Client: A phenylalanine on one of the target's helices sits within the site, next to an arginine. The target is a KH type-2 domain-containing protein from unclassified Candidatus Pelagibacter, and the binder is a nanobody.

Target sequence: MSKSKFFAEITREAIFRFTNQEIPYQTNVITQKVIRTKSVKIYQNLVVKNKNQQRIIIGKSGKMLKLIGQYSRKQLEEILKSKVHLFLNVIVGN

Starting nanobody: DVQLQASGGGSVQAGGSLRLSCVASQNIIGKYFLGWYRQVPGSQRERVALIFEDTTAYAGSVEGRFTISRDNAKNSIYLQMNNLKPEDSAVYYCRALRGRIYWGQGTQVTVSS

In silico complex, binder last:
């Protein structure tokens, strides 16, 4: 498994922990880019089935997405032993 | 292992208030993603409220009526439930998450019309 796919699976697990069973199975997480400097910047798209799922994952004022991102970021920091900045974007796709 | 004890459930009339408490084993509140879930018979547990650091999130059906909070010194989280409705009747569970999921025992909330 590539590092890019591995990072995506960490975020997929976070989605599973905070949403209903069906949403994690219908969400594809794609790592768009990784930039390594003193810290690690990771950019990921969460591709969901429809706008209703997008609203659930984002949550009111983006607060659900923030919790998902915080969990995934902390897991990534533990694995990478480095500071991580995680940038998530939720898009509707096919 | 994390041990969680929920309390504060009971019966109230619609429009009333209750405050649930969940006491955790020592030194977990600032380290774990915490929350309240609820379950009616025949359904899956549903998310009610989550808290980590300064971030909270709520189910749409309880937004504006319920408030999750924490007291780090007492290793506790709370759920203040105002303007209760019959559809809020359920068994309420607290949950702690850090790699593993830990559940407290449920506390029954019953709201009569």
């Amino acid at each position: 498994m590539s590092k890019s796919k591995f990072f995506a699976e960490i975020t997929r697990e976070a989605i599973f922990r905070f949403t209903n069973q069906e949403i994690p199975y219908q969400t594809n997480v794609i790592t768009q880019k990784v930039i390594r400097t003193k810290s690690v910047k990771i950019y990921q798209n969460l591709v969901v089935k429809n706008k209703n799922q997008q609203r659930i994952i984002i949550g009111k004022s983006g607060k659900m997405l923030k919790l998902i991102g915080q969990y995934s970021r902390k897991q990534l920091e533990e694995i990478l032993k480095s500071k991580v900045h995680l940038f998530l974007n939720v898009i509707v796709g096919n | 292992d994390v041990q969680l004890q929920a309390s504060g459930g009971g019966s109230v009339q619609a429009g009333g208030s209750l405050r649930l408490s969940c006491v955790a084993s020592q030194n977990i509140i600032g380290k774990y993603f915490l929350g309240w879930y609820r379950q009616v018979p025949g359904s899956q547990r549903e998310r009610v409220a989550l808290i980590f650091e300064d971030t909270t999130a709520y189910a749409g059906s309880v937004e504006g009526r319920f408030t999750i909070s924490r007291d780090n010194a007492k290793n506790s989280i709370y759920l203040q439930m105002n303007n209760l409705k019959p559809e809020d009747s359920a068994v309420y569970y607290c949950r702690a998450l850090r790699g593993r999921i830990y559940w407290g025992q449920g506390t029954q909330v019953t709201v009569s019309s």

How do they meet?

Consultant: All structures and binding effects here are computed predictions, not laboratory measurements. Numbering runs sequentially along each chain, with no antibody scheme. Your phenylalanine is target F18, which forms a largely hydrophobic patch with M64, L67 and Y71, alongside R17, Q70 and several lysines. The nanobody meets this surface with all three CDR loops and part of its framework. The parent is always the best design so far.

Client: Is A to W at position 57 expected to increase the binder's affinity?

Consultant: Yes, an increase is expected, and this variant becomes the parent. In CDR2, the tryptophan rests against target K63 and M64, as the alanine does. Binder R47 and L50 lose contact with target M64, while R47 gains target F18 and T19, with a hydrogen bond to the T19 backbone. That rearrangement may contribute, but the contacts do not settle the cause.

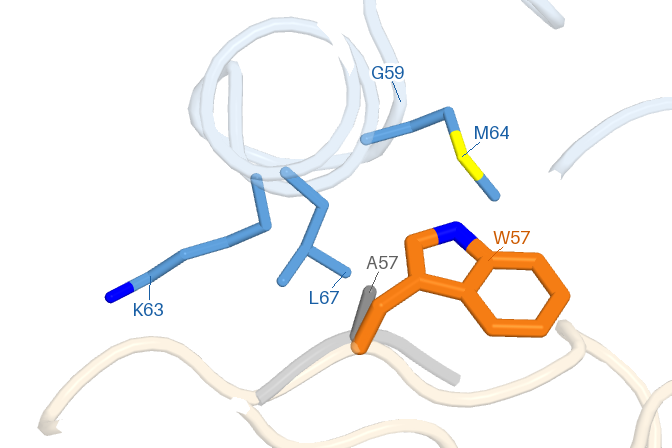
A to W at position 57, with the old side chain gray, the new one orange, and target K63, M64 and L67 blue. Throughout, dashed lines are the polar contacts of just the one model drawn; some don't hold up in repeat predictions, and the text doesn't count them.

Client: Is L to F at position 97 an upgrade or a downgrade?

Consultant: A large predicted downgrade. Binder L97, in CDR3, nestles against target R17, F18 and Y71, and with phenylalanine there the nanobody has no reliable placement. Both side chains are hydrophobic, so shape probably matters here.

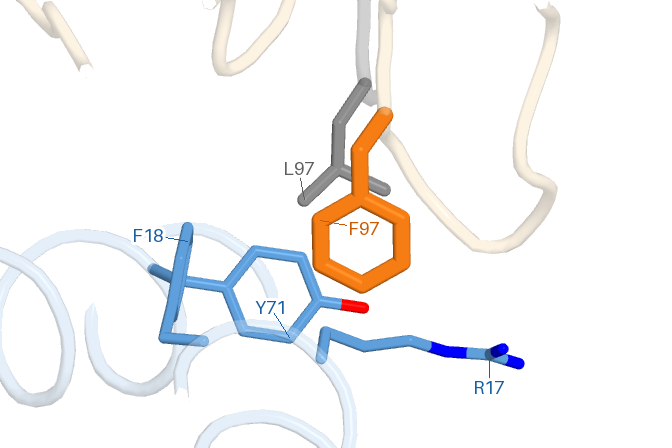
L to F at position 97, beside target R17, F18 and Y71.

Client: Take K to R at position 31, F to P at 33, F to H at 52 and W to A at 57 together. Does that variant keep, gain or lose binding?

Consultant: It is predicted to lose a great deal. In the parent, binder F33 touches target F18, Q70 and Y71, binder F52 touches Q70 and K74, and binder W57 covers K63 and M64. Binder K31 has no steady partner. The variant gives no trustworthy complex, perhaps because so much hydrophobic surface goes at once, but no single mutation can be blamed.

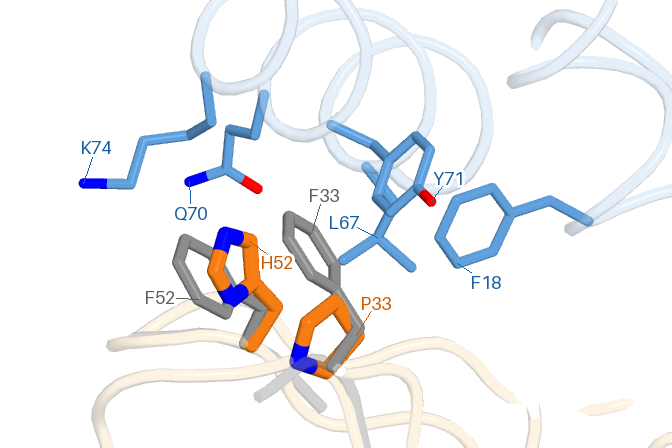
F to P at position 33 and F to H at 52, laid onto the parent's pose near target F18, Q70, Y71 and K74.

Client: Tag T to Q at position 55 as better, worse or tie.

Consultant: Worse, by a wide predicted margin. In this parent, T55 of CDR2 lies against target K66 and L67 and hydrogen-bonds to Q70. Glutamine leaves the docking uncertain. It can form hydrogen bonds too, but may be too long to replace a compact, branched threonine.

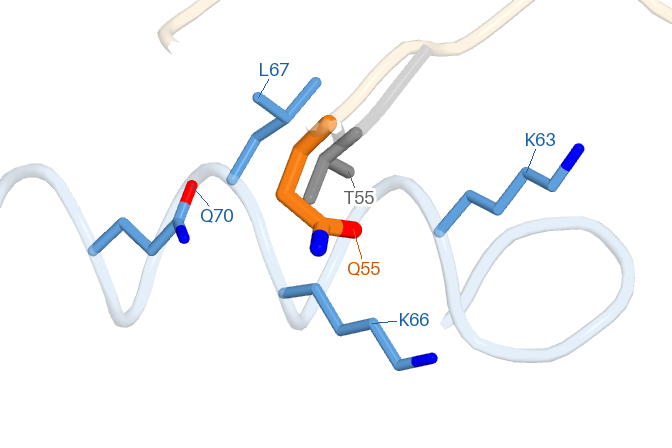
T to Q at position 55, near target K66, L67 and Q70.

Client: Does L to Q at position 97 weaken or strengthen binding?

Consultant: It sharply weakens predicted binding. The leucine's contacts with target R17, F18 and Y71 give way to no dependable arrangement. A polar amide is plausibly a poor partner for those two aromatic rings.

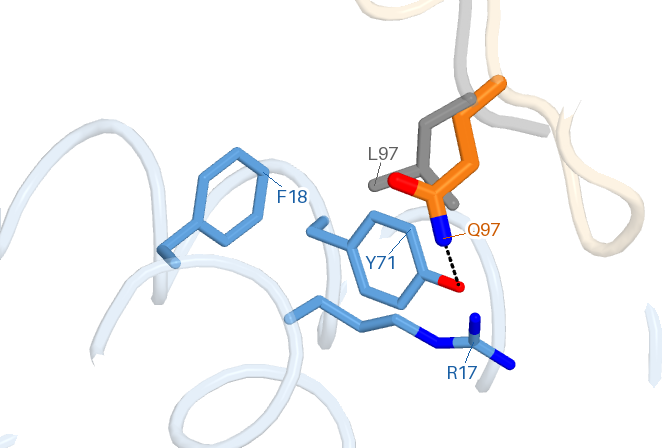
L to Q at position 97, with target R17, F18 and Y71.

Client: Should T to E at position 55 increase affinity?

Consultant: No, a large decrease is expected. The glutamate still touches target K66 and L67, but the hydrogen bond to Q70 is gone, and no salt bridge to K66 appears. As with glutamine, a longer side chain seems unable to reproduce the threonine's fit.

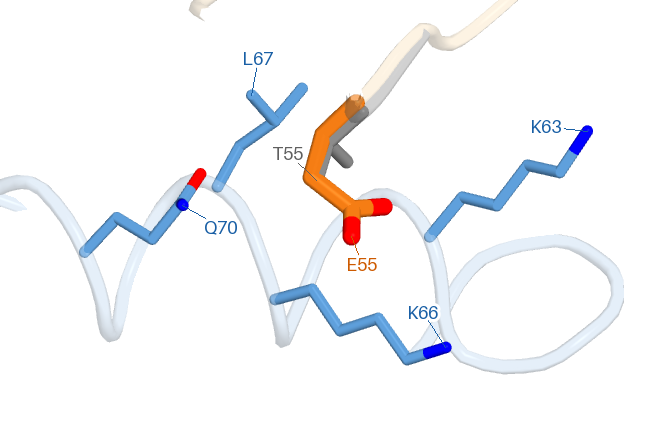
T to E at position 55, beside target K66, L67 and Q70.

Client: Upgrade or downgrade for F to L at position 33?

Consultant: A steep downgrade in the prediction. The CDR1 phenylalanine spans target F18, Q70 and Y71, whereas the leucine variant finds no convincing position. Leucine keeps the hydrophobic character, which suggests that the broad, flat ring matters against the target's aromatics.

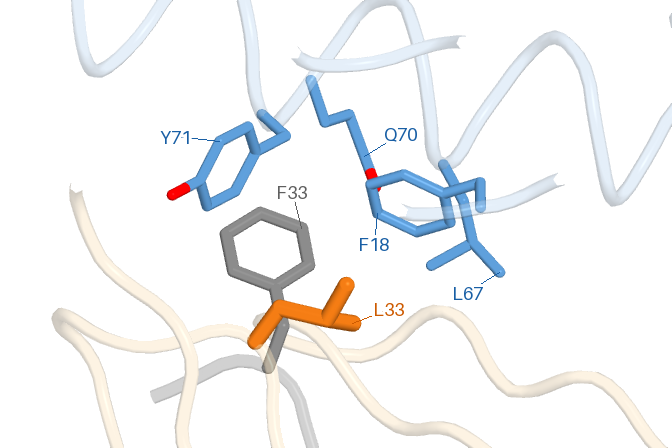
F to L at position 33, near target F18, L67, Q70 and Y71.

Client: Would R to L at position 95 keep, gain or lose binding?

Consultant: A heavy loss is expected. Binder R95, in CDR3, hydrogen-bonds to the backbone of target R17. A leucine side chain cannot do that, which may be why the variant has no well-defined binding mode.

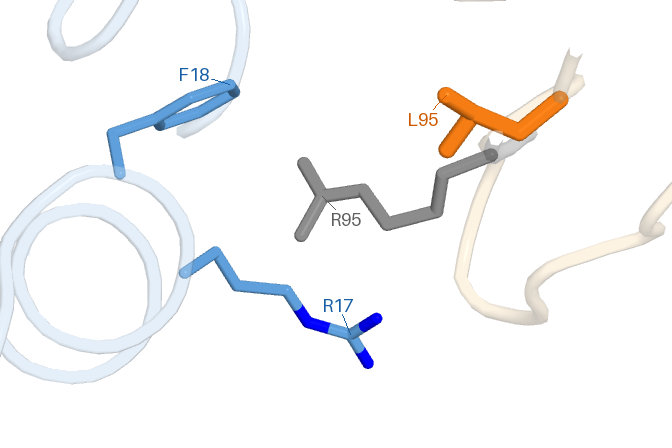
R to L at position 95, with target R17 and F18.

Client: Better, worse or tie for L to K at position 97?

Consultant: Far worse, as modelled, with no credible complex. Lysine would bring a positive charge to where leucine meets target R17, F18 and Y71. With phenylalanine and glutamine also losing, this spot appears to favor a moderately sized aliphatic side chain.

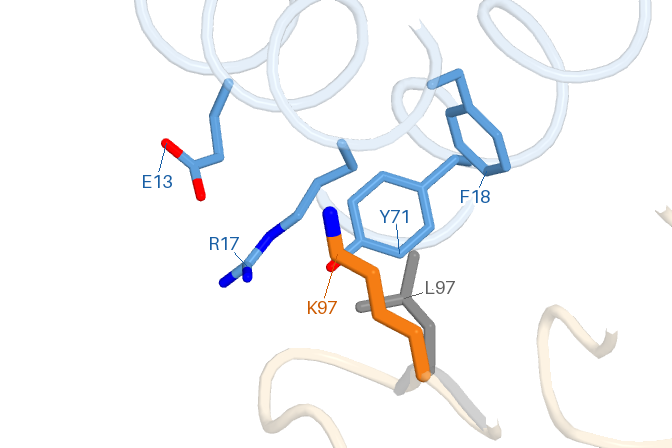
L to K at position 97, laid onto the parent's pose beside target E13, R17, F18 and Y71.

Client: Does combining F to L at position 33, E to D at 53, W to D at 57 and I to M at 101 weaken or strengthen binding?

Consultant: It greatly weakens computed binding. Besides the contacts of binder F33 and W57, the parent has E53 grazing target Q70 and I101 leaning on target R17. The variant cannot be placed with confidence. The mutation at 33 is very damaging alone and could be enough, so this says little about the others.

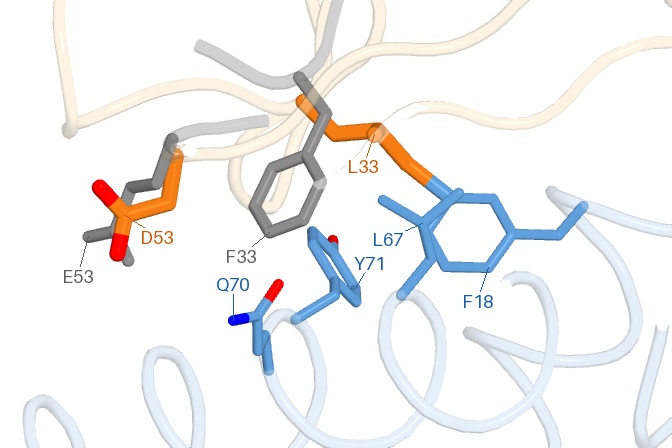
F to L at position 33 and E to D at 53, near target F18, L67, Q70 and Y71.

Client: Is affinity expected to rise with F to Y at position 52, L to N at 97, G to Y at 99 and I to R at 101?

Consultant: No, it is expected to fall a long way, and the new contacts are unclear. In the parent, F52 meets target Q70 and K74, while L97, G99 and I101 gather around target R17, the glycine backbone hydrogen-bonding to it and to target Y71. Added polarity, bulk and charge may disrupt that CDR3 fit, though the four effects cannot be separated.

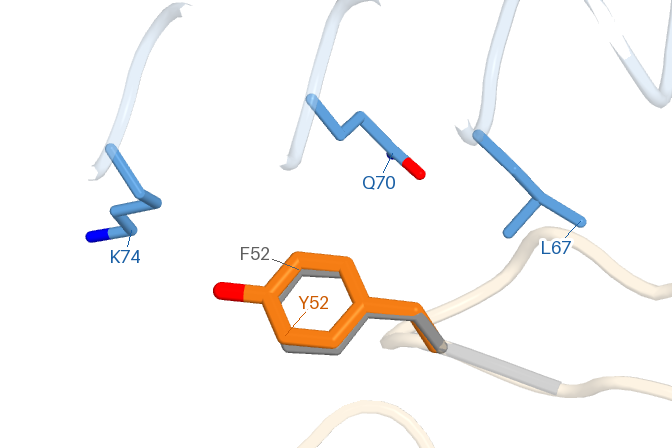
F to Y at position 52, beside target L67, Q70 and K74.

Client: Is R to A at position 98 an upgrade or a downgrade?

Consultant: A predicted downgrade. Binder R98, in CDR3, forms a salt bridge with target E78 in this parent, and alanine makes no lasting contact. Losing that charge pair is the likely cost.

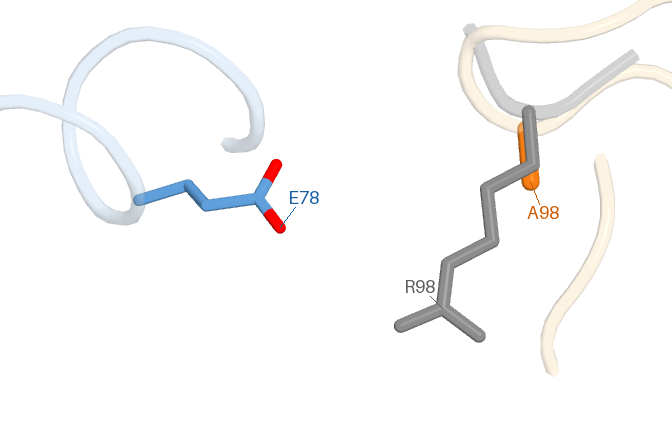
R to A at position 98, with target E78.

Client: Does W to D at position 57, alone, keep, gain or lose binding?

Consultant: It is predicted to gain, and becomes the parent. Aspartate keeps the contact with target M64 but drops K63. Binder R47 returns to target M64, giving up its contact with F18 and its hydrogen bonds to the F18 and T19 backbones. A negative charge may suit the nearby target lysines, but no salt bridge appears, so the contacts leave the gain unexplained.

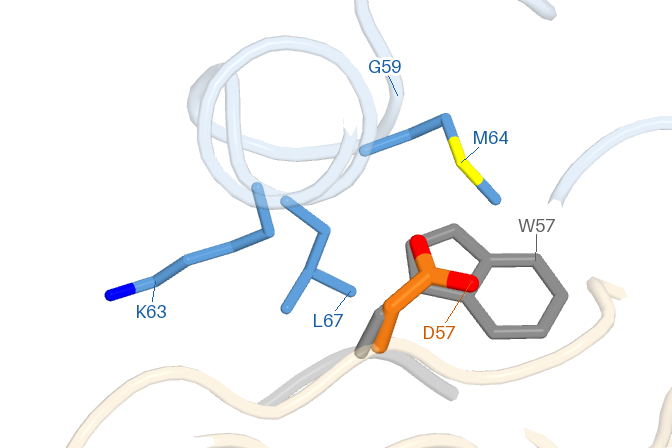
W to D at position 57, near target K63, M64 and L67.

Client: How would you tag L to Y at position 50: better, worse or tie?

Consultant: Much worse in the prediction. Binder L50, in CDR2, sits against target F18 and L67, and the tyrosine variant has no secure placement. In this parent, a larger ring bearing a hydroxyl may be hard to accommodate.

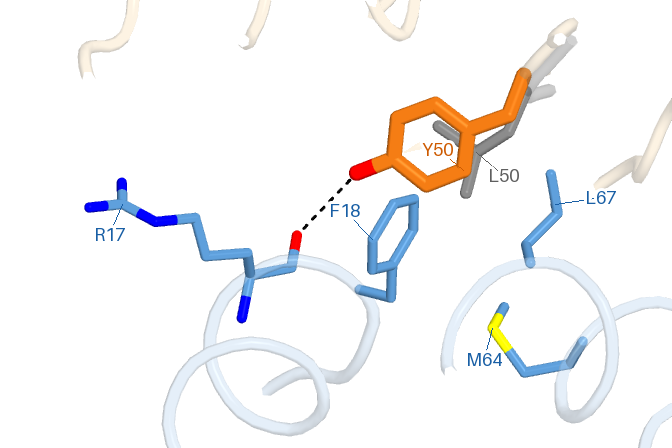
L to Y at position 50, with target F18, M64 and L67.

Client: Does L to F at position 50 weaken or strengthen binding?

Consultant: It weakens modelled binding, though less than tyrosine does. Phenylalanine retains target F18 and L67 and also reaches M64. Touching more of the target need not mean fitting it better, and the ring may sit awkwardly in this parent.

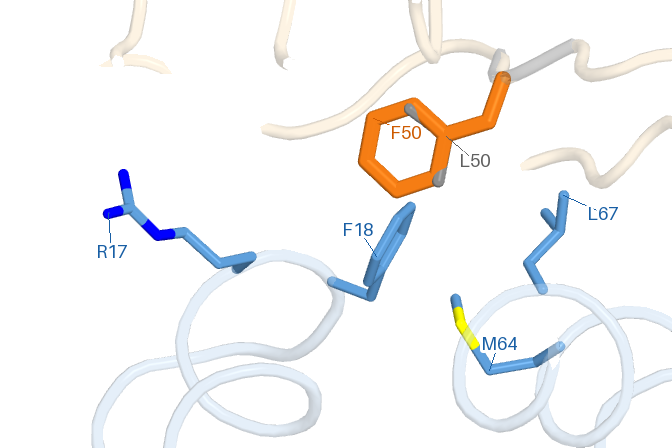
L to F at position 50, beside target F18, M64 and L67.

Client: Are I to N at position 28, K to E at 31, L to Y at 50 and D to W at 57 together expected to increase affinity?

Consultant: Yes, an increase is expected, and all four carry forward. Binder Y50 adds target M64 to the leucine's F18 and L67, and binder W57 regains target K63 alongside M64. Binder F33 picks up target K74, while binder R47 leaves M64 to touch target T19 and hydrogen-bond to the F18 backbone. Positions 28 and 31, in CDR1, have no steady contact before or after.

Tyrosine at 50 loses badly alone, and tryptophan at 57 trails aspartate when 50 is leucine, so context matters. The two rings may fit well together, or glutamate at 31 may suit the positively charged site from a distance. No variant isolates either idea.

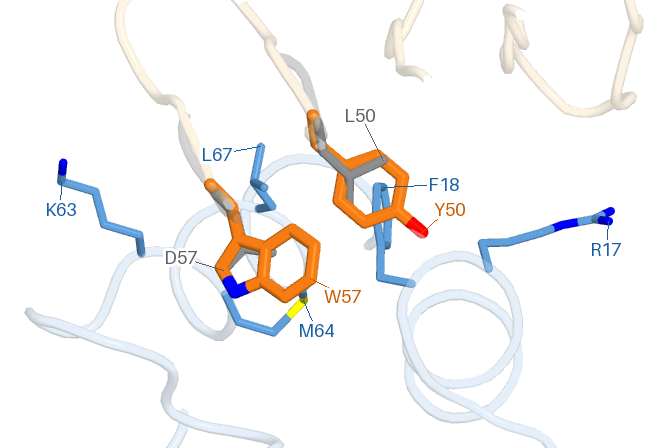
L to Y at position 50 and D to W at 57, near target F18, K63, M64 and L67.

Client: Which design is best overall?

Consultant: That variant, which is predicted to be far better than the start and has a confidently modelled interface. Its net mutations are I to N at position 28, K to E at 31, L to Y at 50 and A to W at 57.

Final nanobody: DVQLQASGGGSVQAGGSLRLSCVASQNNIGEYFLGWYRQVPGSQRERVAYIFEDTTWYAGSVEGRFTISRDNAKNSIYLQMNNLKPEDSAVYYCRALRGRIYWGQGTQVTVSS

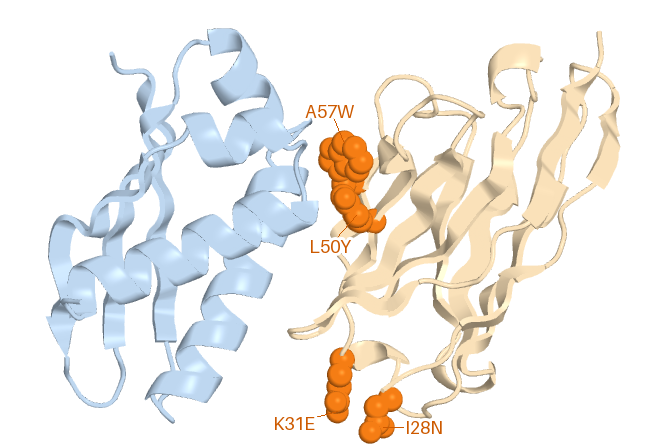
The whole final complex, with the target pale blue, the binder pale orange and the side chains that differ from the start as orange spheres.

Client: What does this target want from a binder?

Consultant: The predictions favor covering target F18 and Y71 with an aromatic ring at binder position 33 and leucine at 97. They favor arginine at 95 for the target R17 backbone, compact threonine at 55 against target K66 and L67, and arginine at 98, although its salt bridge is not among the final contacts. Binder R47, F52, E63, G99 and I101 also line the interface, but none is tested alone.

Binder positions 50 and 57, over target M64 and its neighbors, are best judged together. Leucine with aspartate does well, and tyrosine with tryptophan does better when accompanied by binder N28 and E31. The predictions argue against leucine at 33 or 95, long polar side chains at 55, an aromatic, polar or charged replacement at 97, and a ring introduced alone at 50 while 57 is aspartate.